Researcher: The target is a Spiroplasma protein with an HNH endonuclease signature motif, possibly just one domain of it: MIRRKKWEKHEKEKIWNNYTKKMNSSFKGLSEFWTLNVQAPCPWCCLPMIKGAYQGEQPTSAFVWNIDHIDGNSSNNNWQNLQPMHVECNIKKD

The starting nanobody, numbered sequentially along its chain, is: EVQLVESGGGVVQPGRSLRLSCAASGFTISSYAMHWVRQAPGKGLEWIGNINTSGIPTYNPSLKSLVTISRDDSTNTLYLQMNSLRAEDTAIYYCARQERGIFILEYWGKGTLVTVSS

Backbone model:
């Protein structure tokens, strides 16, 4: 049984804010379209994730996300290695 | 070598339609989410939309009724259809490839200029 890190609320918010900050700096004006403090495109499928729809809080939604390890290594919890991703997309990535 | 080459720009009259093409080489276009972005004179980059690996497009809501993004996998080509063109649609139009599993647009074309003018 693999023990996964349990993410606290402030950590989830930091990961979301890091992700959307990078997007906003890449596309000036994009934040107005996506309302990045509410929703953002999934890095895998590009369809919406909803900031408030973290896994376990909204179990039957197409917008539900969890924490993806960009390099695929669940032991690497450096902030630059973390991003939000749809639960189902994260499974497909694995 | 990854390359993206936009074409189809030019001078068009207001109210007309125009289809832009983005020819991809060095990779299979259906393996990446592909984006259209434009830049009007003196303005920042404006995101038009994308098409994901499954062929599902997503659009800037302010442009949604005016644009269609499609992809032809057999010719490795991305398309942007624009309808009811207005003077404010004058811009350089770029296609860009999103890297797999991360929201970074690493590869861009040189762009194609669309001028909407009487």

How does it sit?

Modeller: All structures and binding effects here are computed, not measured. In the binder's CDR3, Phe103 lies against target Tyr19, Met23, Phe27 and Pro41, Ile102 meets target Ile70, and Leu105 meets target Phe27. Binder Gln98 hydrogen-bonds to the target's Pro43 backbone, and the Gly101 backbone to target Gln83.

In CDR2, Asn52 hydrogen-bonds to the target's Cys45 backbone, while Asn50, Ile56 and Thr58 touch target Cys46, Leu47 and Trp34, respectively. Framework residues Val37, Trp47, Pro61 and Trp108 together cover target Phe27, Leu30 and Phe33.

Researcher: What do the binder mutations Ile102→Arg and Phe103→Tyr do?

Modeller: Predicted binding is essentially unchanged, so the start remains the running best. Arginine still reaches target Ile70, while tyrosine trades target Phe27 for Cys46, apparently an even exchange.

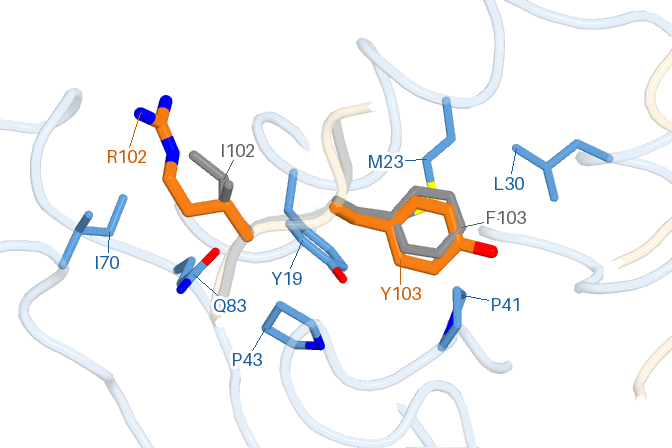
Phe103→Tyr and Ile102→Arg, with old side chains gray, new ones orange, and target residues including Tyr19, Met23 and Ile70 blue. Each close-up shows one of several predicted models, with close polar atoms joined by dashes; the discussion ignores those that don't recur across predictions.

Researcher: And Asn50→Tyr with Ile102→Ala?

Modeller: Computed binding goes down sharply, and no reliable pose emerges. Tyrosine may crowd target Cys46, or alanine may fall short of target Ile70.

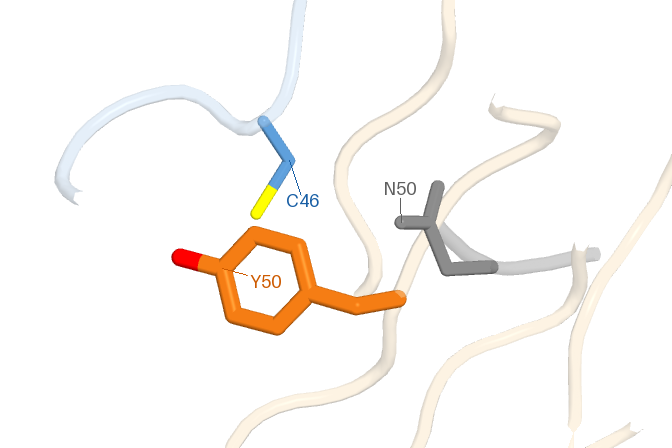
Asn50→Tyr beside target Cys46.

Researcher: What about Asn52→Asp with Ile102→Thr?

Modeller: That is expected to hurt greatly, and the binder's placement becomes uncertain. Aspartate lacks the amide hydrogens that may bond to the target's Cys45 backbone, and threonine offers target Ile70 less hydrophobic surface. Either could matter.

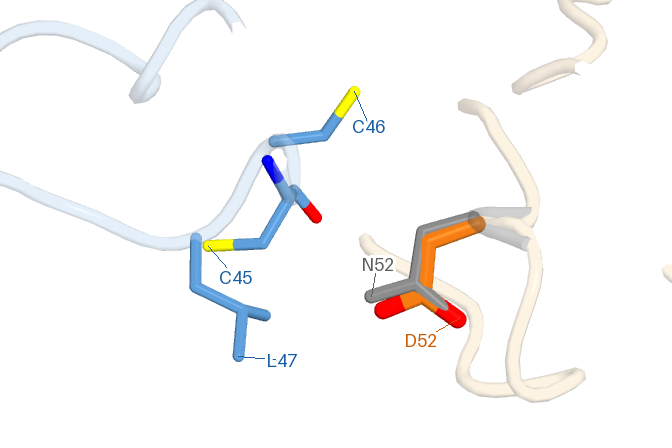
Asn52→Asp, overlaid on the earlier pose, near target Cys45, Cys46 and Leu47.

Researcher: Suppose Ser31→Lys accompanies Ile102→Arg and Phe103→Tyr?

Modeller: Predicted binding is improved, and this variant becomes the running best. Arg102 keeps target Ile70, while Tyr103 retains phenylalanine's partners and adds target Pro43 and Cys46. Only Lys31 distinguishes this from the first variant, so it appears to help in this combination. Yet neither it nor the serine steadily touches the target, so its contacts don't explain why.

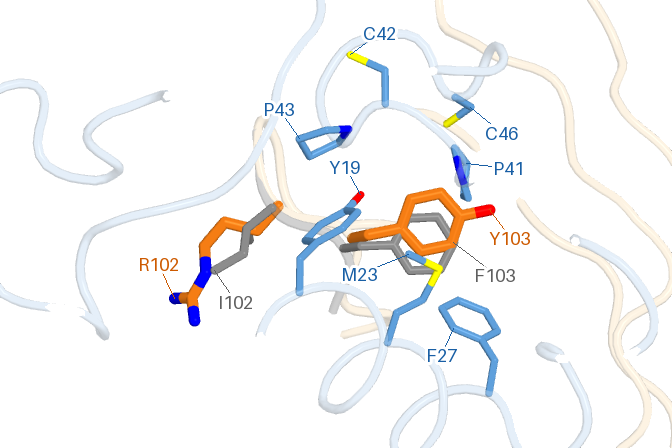
Phe103→Tyr and Ile102→Arg with target Tyr19, Phe27, Pro43 and Cys46.

Researcher: How do Asn52→Val and Tyr103→Phe fare?

Modeller: They are predicted to impair binding severely, leaving no dependable pose. The starting design accommodates phenylalanine, so suspicion falls on valine, whose side chain cannot hydrogen-bond to target Cys45.

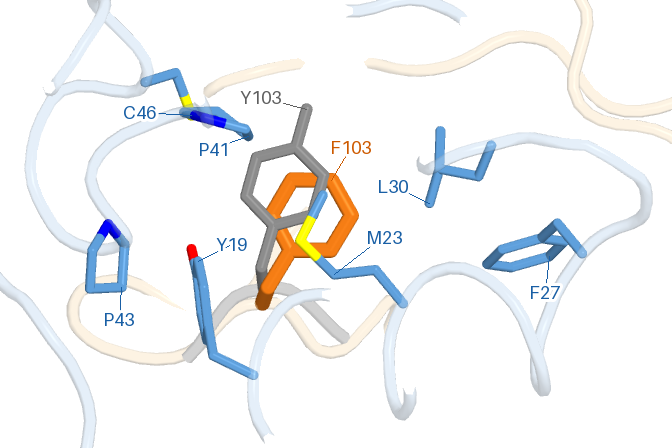
Tyr103→Phe among target Tyr19, Met23, Phe27 and Pro41.

Researcher: And Thr58→Asn with Arg102→Ile?

Modeller: The variant is far inferior by the score and cannot be placed with confidence. Isoleucine fits in the starting design, so the likelier problem is asparagine, which is more polar than threonine and has no methyl group to offer target Trp34.

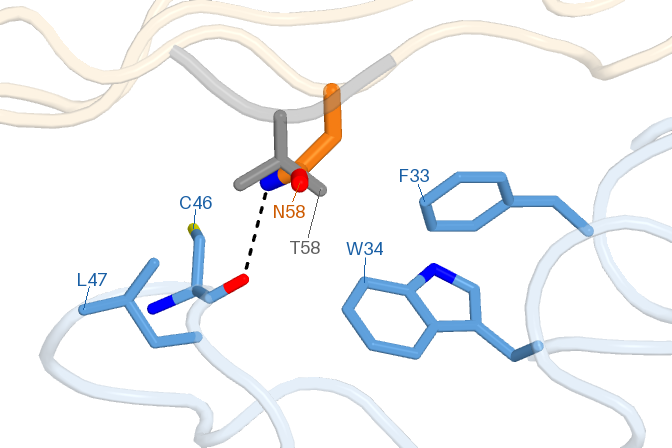
Thr58→Asn near target Phe33 and Trp34.

Researcher: What happens with Ile29→Phe and Ala33→Pro in CDR1?

Modeller: Computed binding goes up, and both mutations are carried forward. Alanine only grazes target Cys46, whereas proline's ring rests against it, and binder Trp47 gains contact with target Phe33. Position 29 has no lasting target contact either way. Proline's closer fit is a plausible cause, though Phe29 could contribute by shaping the loop.

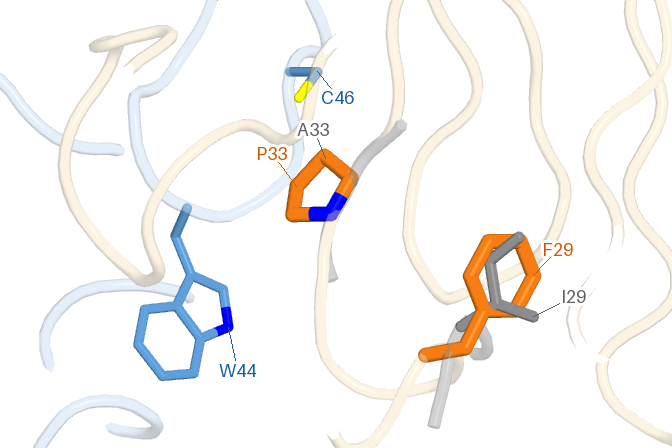
Ala33→Pro and Ile29→Phe with target Trp44 and Cys46.

Researcher: What about Arg100→His with Tyr103→Arg?

Modeller: Predicted binding is greatly reduced, with no trustworthy pose. Binder Arg100 only brushes target Trp44, so the larger cost probably comes from replacing Tyr103's ring with a charge in largely hydrophobic surroundings.

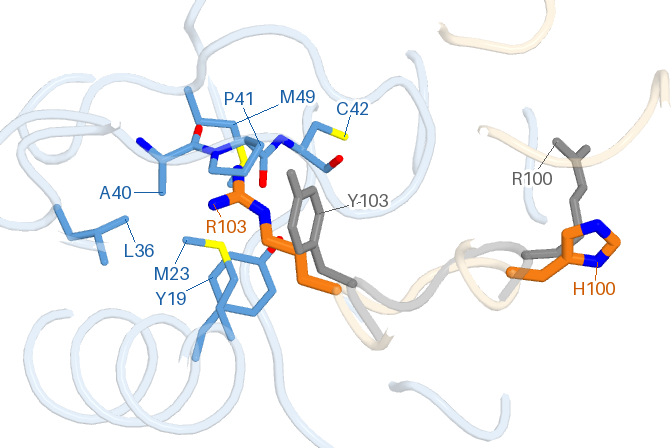
Tyr103→Arg and Arg100→His, overlaid on the earlier pose, with target Tyr19, Met23 and Pro41.

Researcher: And Pro33→Ala with Arg102→Ile?

Modeller: This pair is expected to hurt. Isoleucine still meets target Ile70, but alanine hardly reaches target Cys46, and binder Tyr103 loses target Pro43. Looser packing around that target segment may account for the decline.

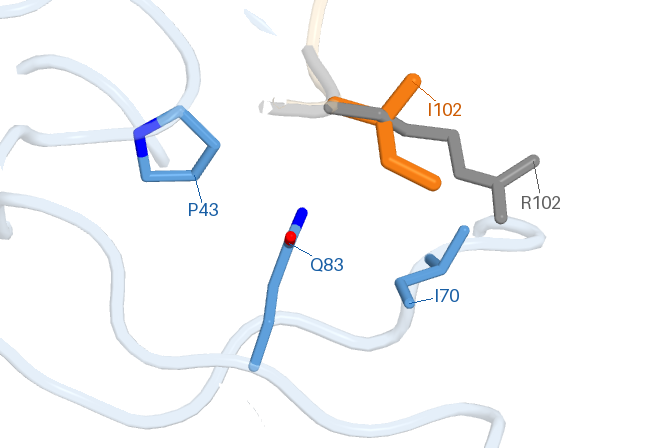
Arg102→Ile near target Pro43, Ile70 and Gln83.

Researcher: How about Asn52→Tyr, Arg100→His and Tyr103→Asp?

Modeller: Computed binding goes down steeply, and the arrangement is unresolved. A bulky ring replaces the small amide bonded to target Cys45, while a short acid replaces the ring against target Tyr19 and Met23. Both could be costly, and histidine's share is unknown.

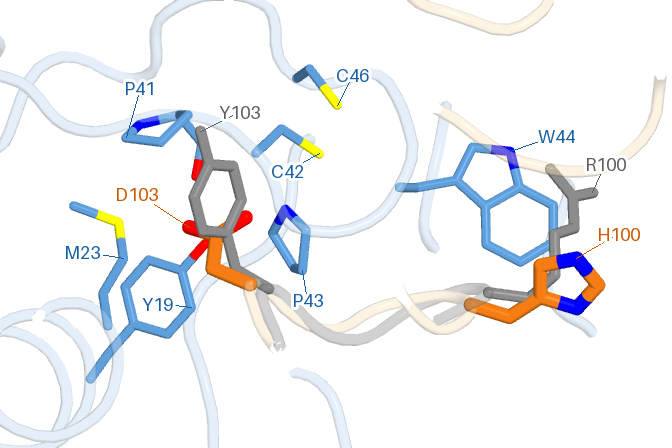
Tyr103→Asp and Arg100→His, overlaid on the earlier pose, with target Tyr19, Met23 and Trp44.

Researcher: And Asn52→Glu, Gly101→Met and Tyr103→Glu?

Modeller: These are predicted to impair binding heavily. Without a credible pose, I can only infer that the two acids are costly to bury, or that methionine distorts the backbone where glycine bonds to target Gln83.

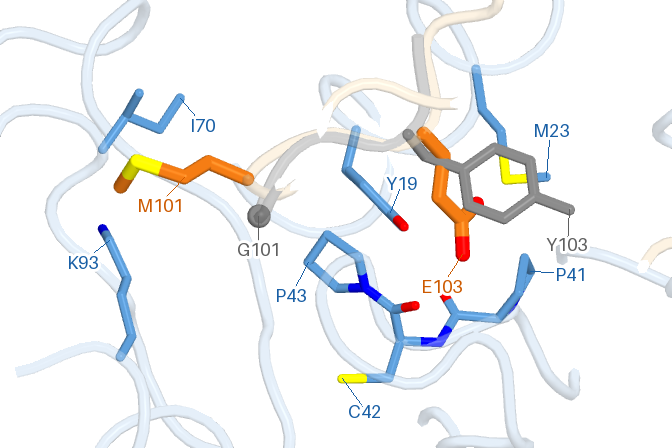
Tyr103→Glu and Gly101→Met, overlaid on the earlier pose, with target Tyr19, Pro41 and Ile70.

Researcher: What do Arg102→Ile and Tyr103→Phe do together?

Modeller: Predicted binding is reduced. Contact with target Ile70 persists, and phenylalanine keeps target Tyr19, Met23 and Pro41 but loses Pro43 and Cys46. Tyrosine's hydroxyl may supply useful reach, although the two mutations aren't separated here.

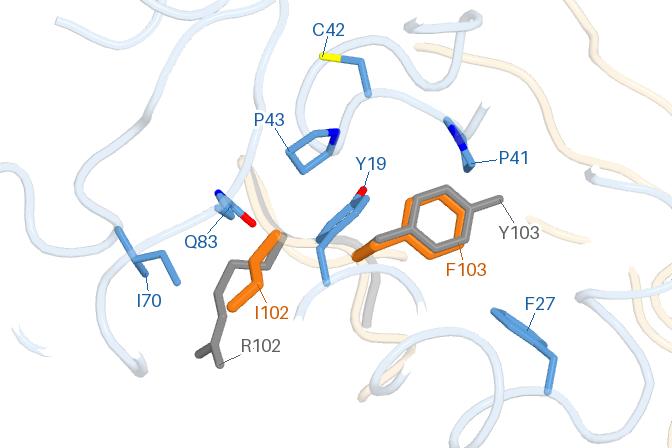
Tyr103→Phe and Arg102→Ile with target Tyr19, Pro41, Pro43 and Ile70.

Researcher: And Arg102→Asn with Leu105→Gly?

Modeller: By the score, that variant is far inferior, and its pose is uncertain. Glycine removes the side chain that covers target Phe27 and may loosen CDR3, while asparagine lacks arginine's long carbon stem for meeting target Ile70.

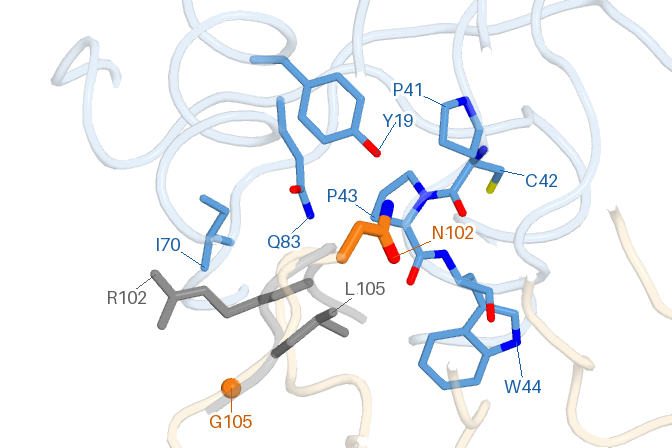
Arg102→Asn and Leu105→Gly, overlaid on the earlier pose, with target Pro43, Ile70 and Gln83.

Researcher: What about Pro33→Gly with Asn50→Trp?

Modeller: They are expected to hurt badly, and no convincing complex results. Both replaced residues touch target Cys46. Glycine may leave a gap there, while tryptophan may be too large.

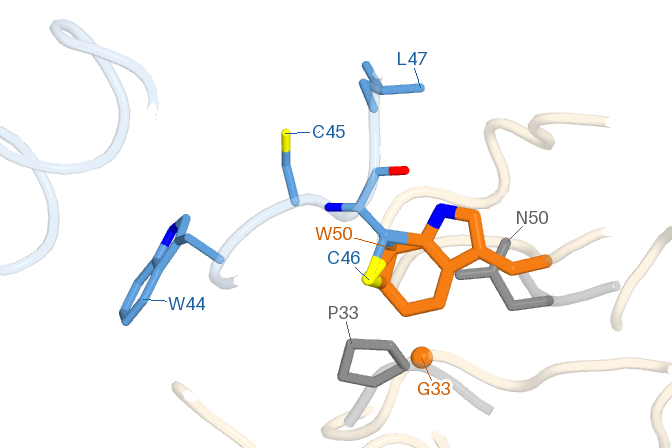
Asn50→Trp and Pro33→Gly around target Trp44, Cys45, Cys46 and Leu47.

Researcher: How do Arg100→Gly, Tyr103→Glu and Leu105→Ser fare?

Modeller: Computed binding goes far down, with no clear placement. Polar side chains probably suit target Met23, Pro41 and Phe27 less well than tyrosine and leucine do, and glycine may add unwanted flexibility.

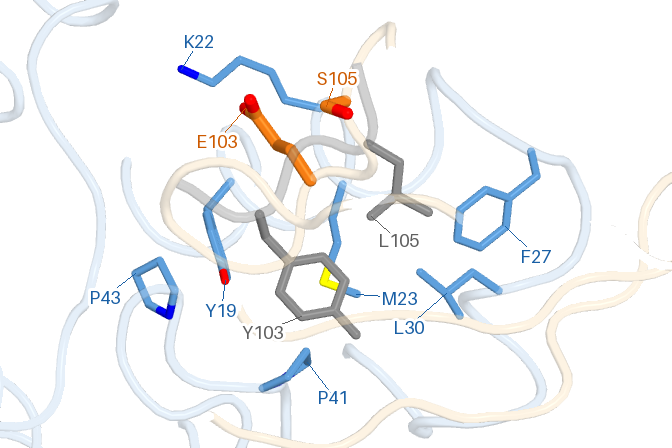
Tyr103→Glu and Leu105→Ser, overlaid on the earlier pose, with target Met23, Phe27 and Pro41.

Researcher: Suppose Pro33→Ala, Arg102→Ile and Tyr103→Phe are combined?

Modeller: The combination is predicted to impair binding. Alanine only skims target Cys46, isoleucine keeps target Ile70, and phenylalanine holds just target Met23 and Pro41. Binder Trp47 loses target Phe33 and gains a backbone hydrogen bond with target Lys28, which apparently doesn't compensate.

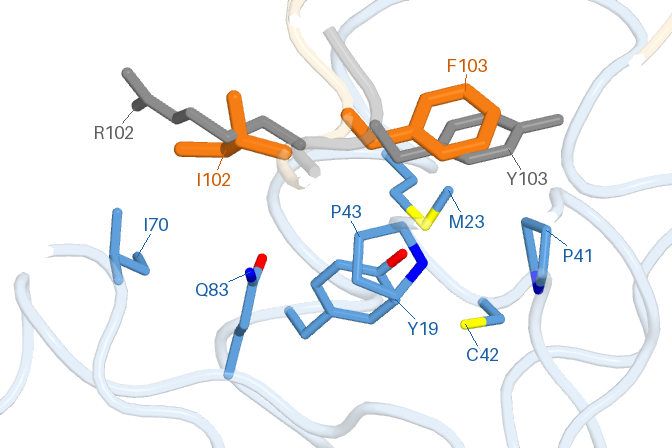
Tyr103→Phe and Arg102→Ile with target Met23, Pro41 and Ile70.

Researcher: And Thr58→Val with Glu106→Asp?

Modeller: Predicted binding is improved, making this the running best. Valine replaces threonine's hydroxyl with a methyl, keeping target Trp34 and adding Phe33. A nonpolar side chain plausibly suits those aromatic rings. Binder position 106 makes no steady target contact either way, but an indirect contribution remains possible.

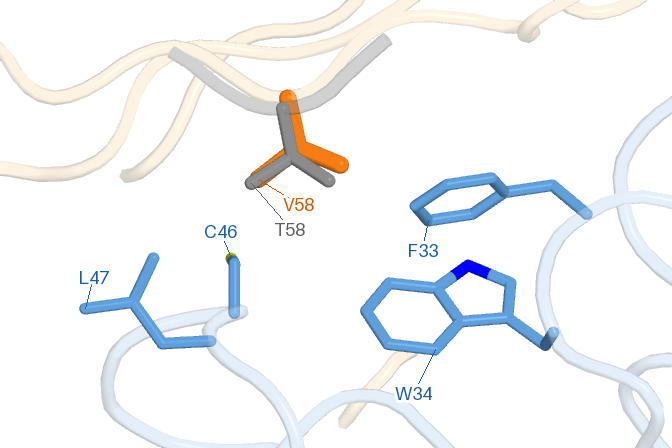
Thr58→Val beside target Phe33 and Trp34.

Researcher: Which design is best overall?

Modeller: The one carrying Ile29→Phe, Ser31→Lys, Ala33→Pro, Thr58→Val, Ile102→Arg, Phe103→Tyr and Glu106→Asp: EVQLVESGGGVVQPGRSLRLSCAASGFTFSKYPMHWVRQAPGKGLEWIGNINTSGIPVYNPSLKSLVTISRDDSTNTLYLQMNSLRAEDTAIYYCARQERGRYILDYWGKGTLVTVSS

It is far superior to the start by the score, with a moderately confident predicted interface.

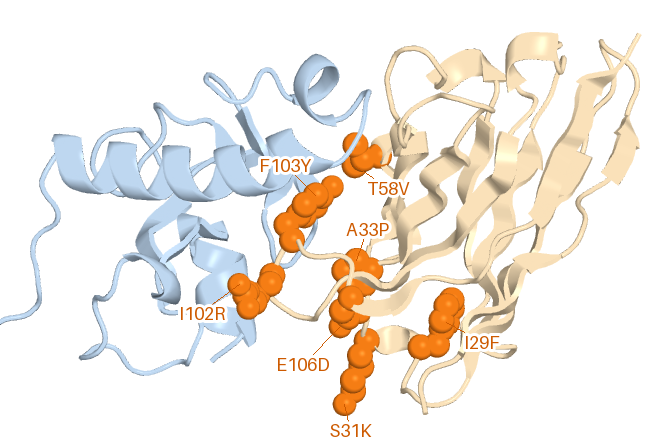
The final complex, with the target pale blue, the binder pale orange, and side chains that differ from the start as orange spheres.

Researcher: What does this target want from a binder?

Modeller: The predictions favor hydrophobic cover for target Phe27, Leu30, Phe33 and Trp34, supplied by binder Trp47, Val58, Pro61 and Leu105. They also favor an aromatic at binder position 103, with tyrosine spanning target Tyr19, Met23, Pro41, Pro43 and Cys46. Around target Cys46, they prefer the binder's compact Pro33, Asn50 and Asn52. Hydrogen bonds come from binder Asn52 and Gln98 and the backbones of Gly101 and Leu45.

Binder position 102 seems to need enough carbon to reach target Ile70. Arginine serves, despite lying near the like-charged target Lys22. Binder Phe29, Lys31 and Asp106 accompany predicted gains without steady contacts.

The predictions argue against charge at binder position 103, bulky rings at 50, replacing Asn52, asparagine at 58, and shrinking the side chains at 102 or 105. Each warning is an inference, because those mutations always come with others.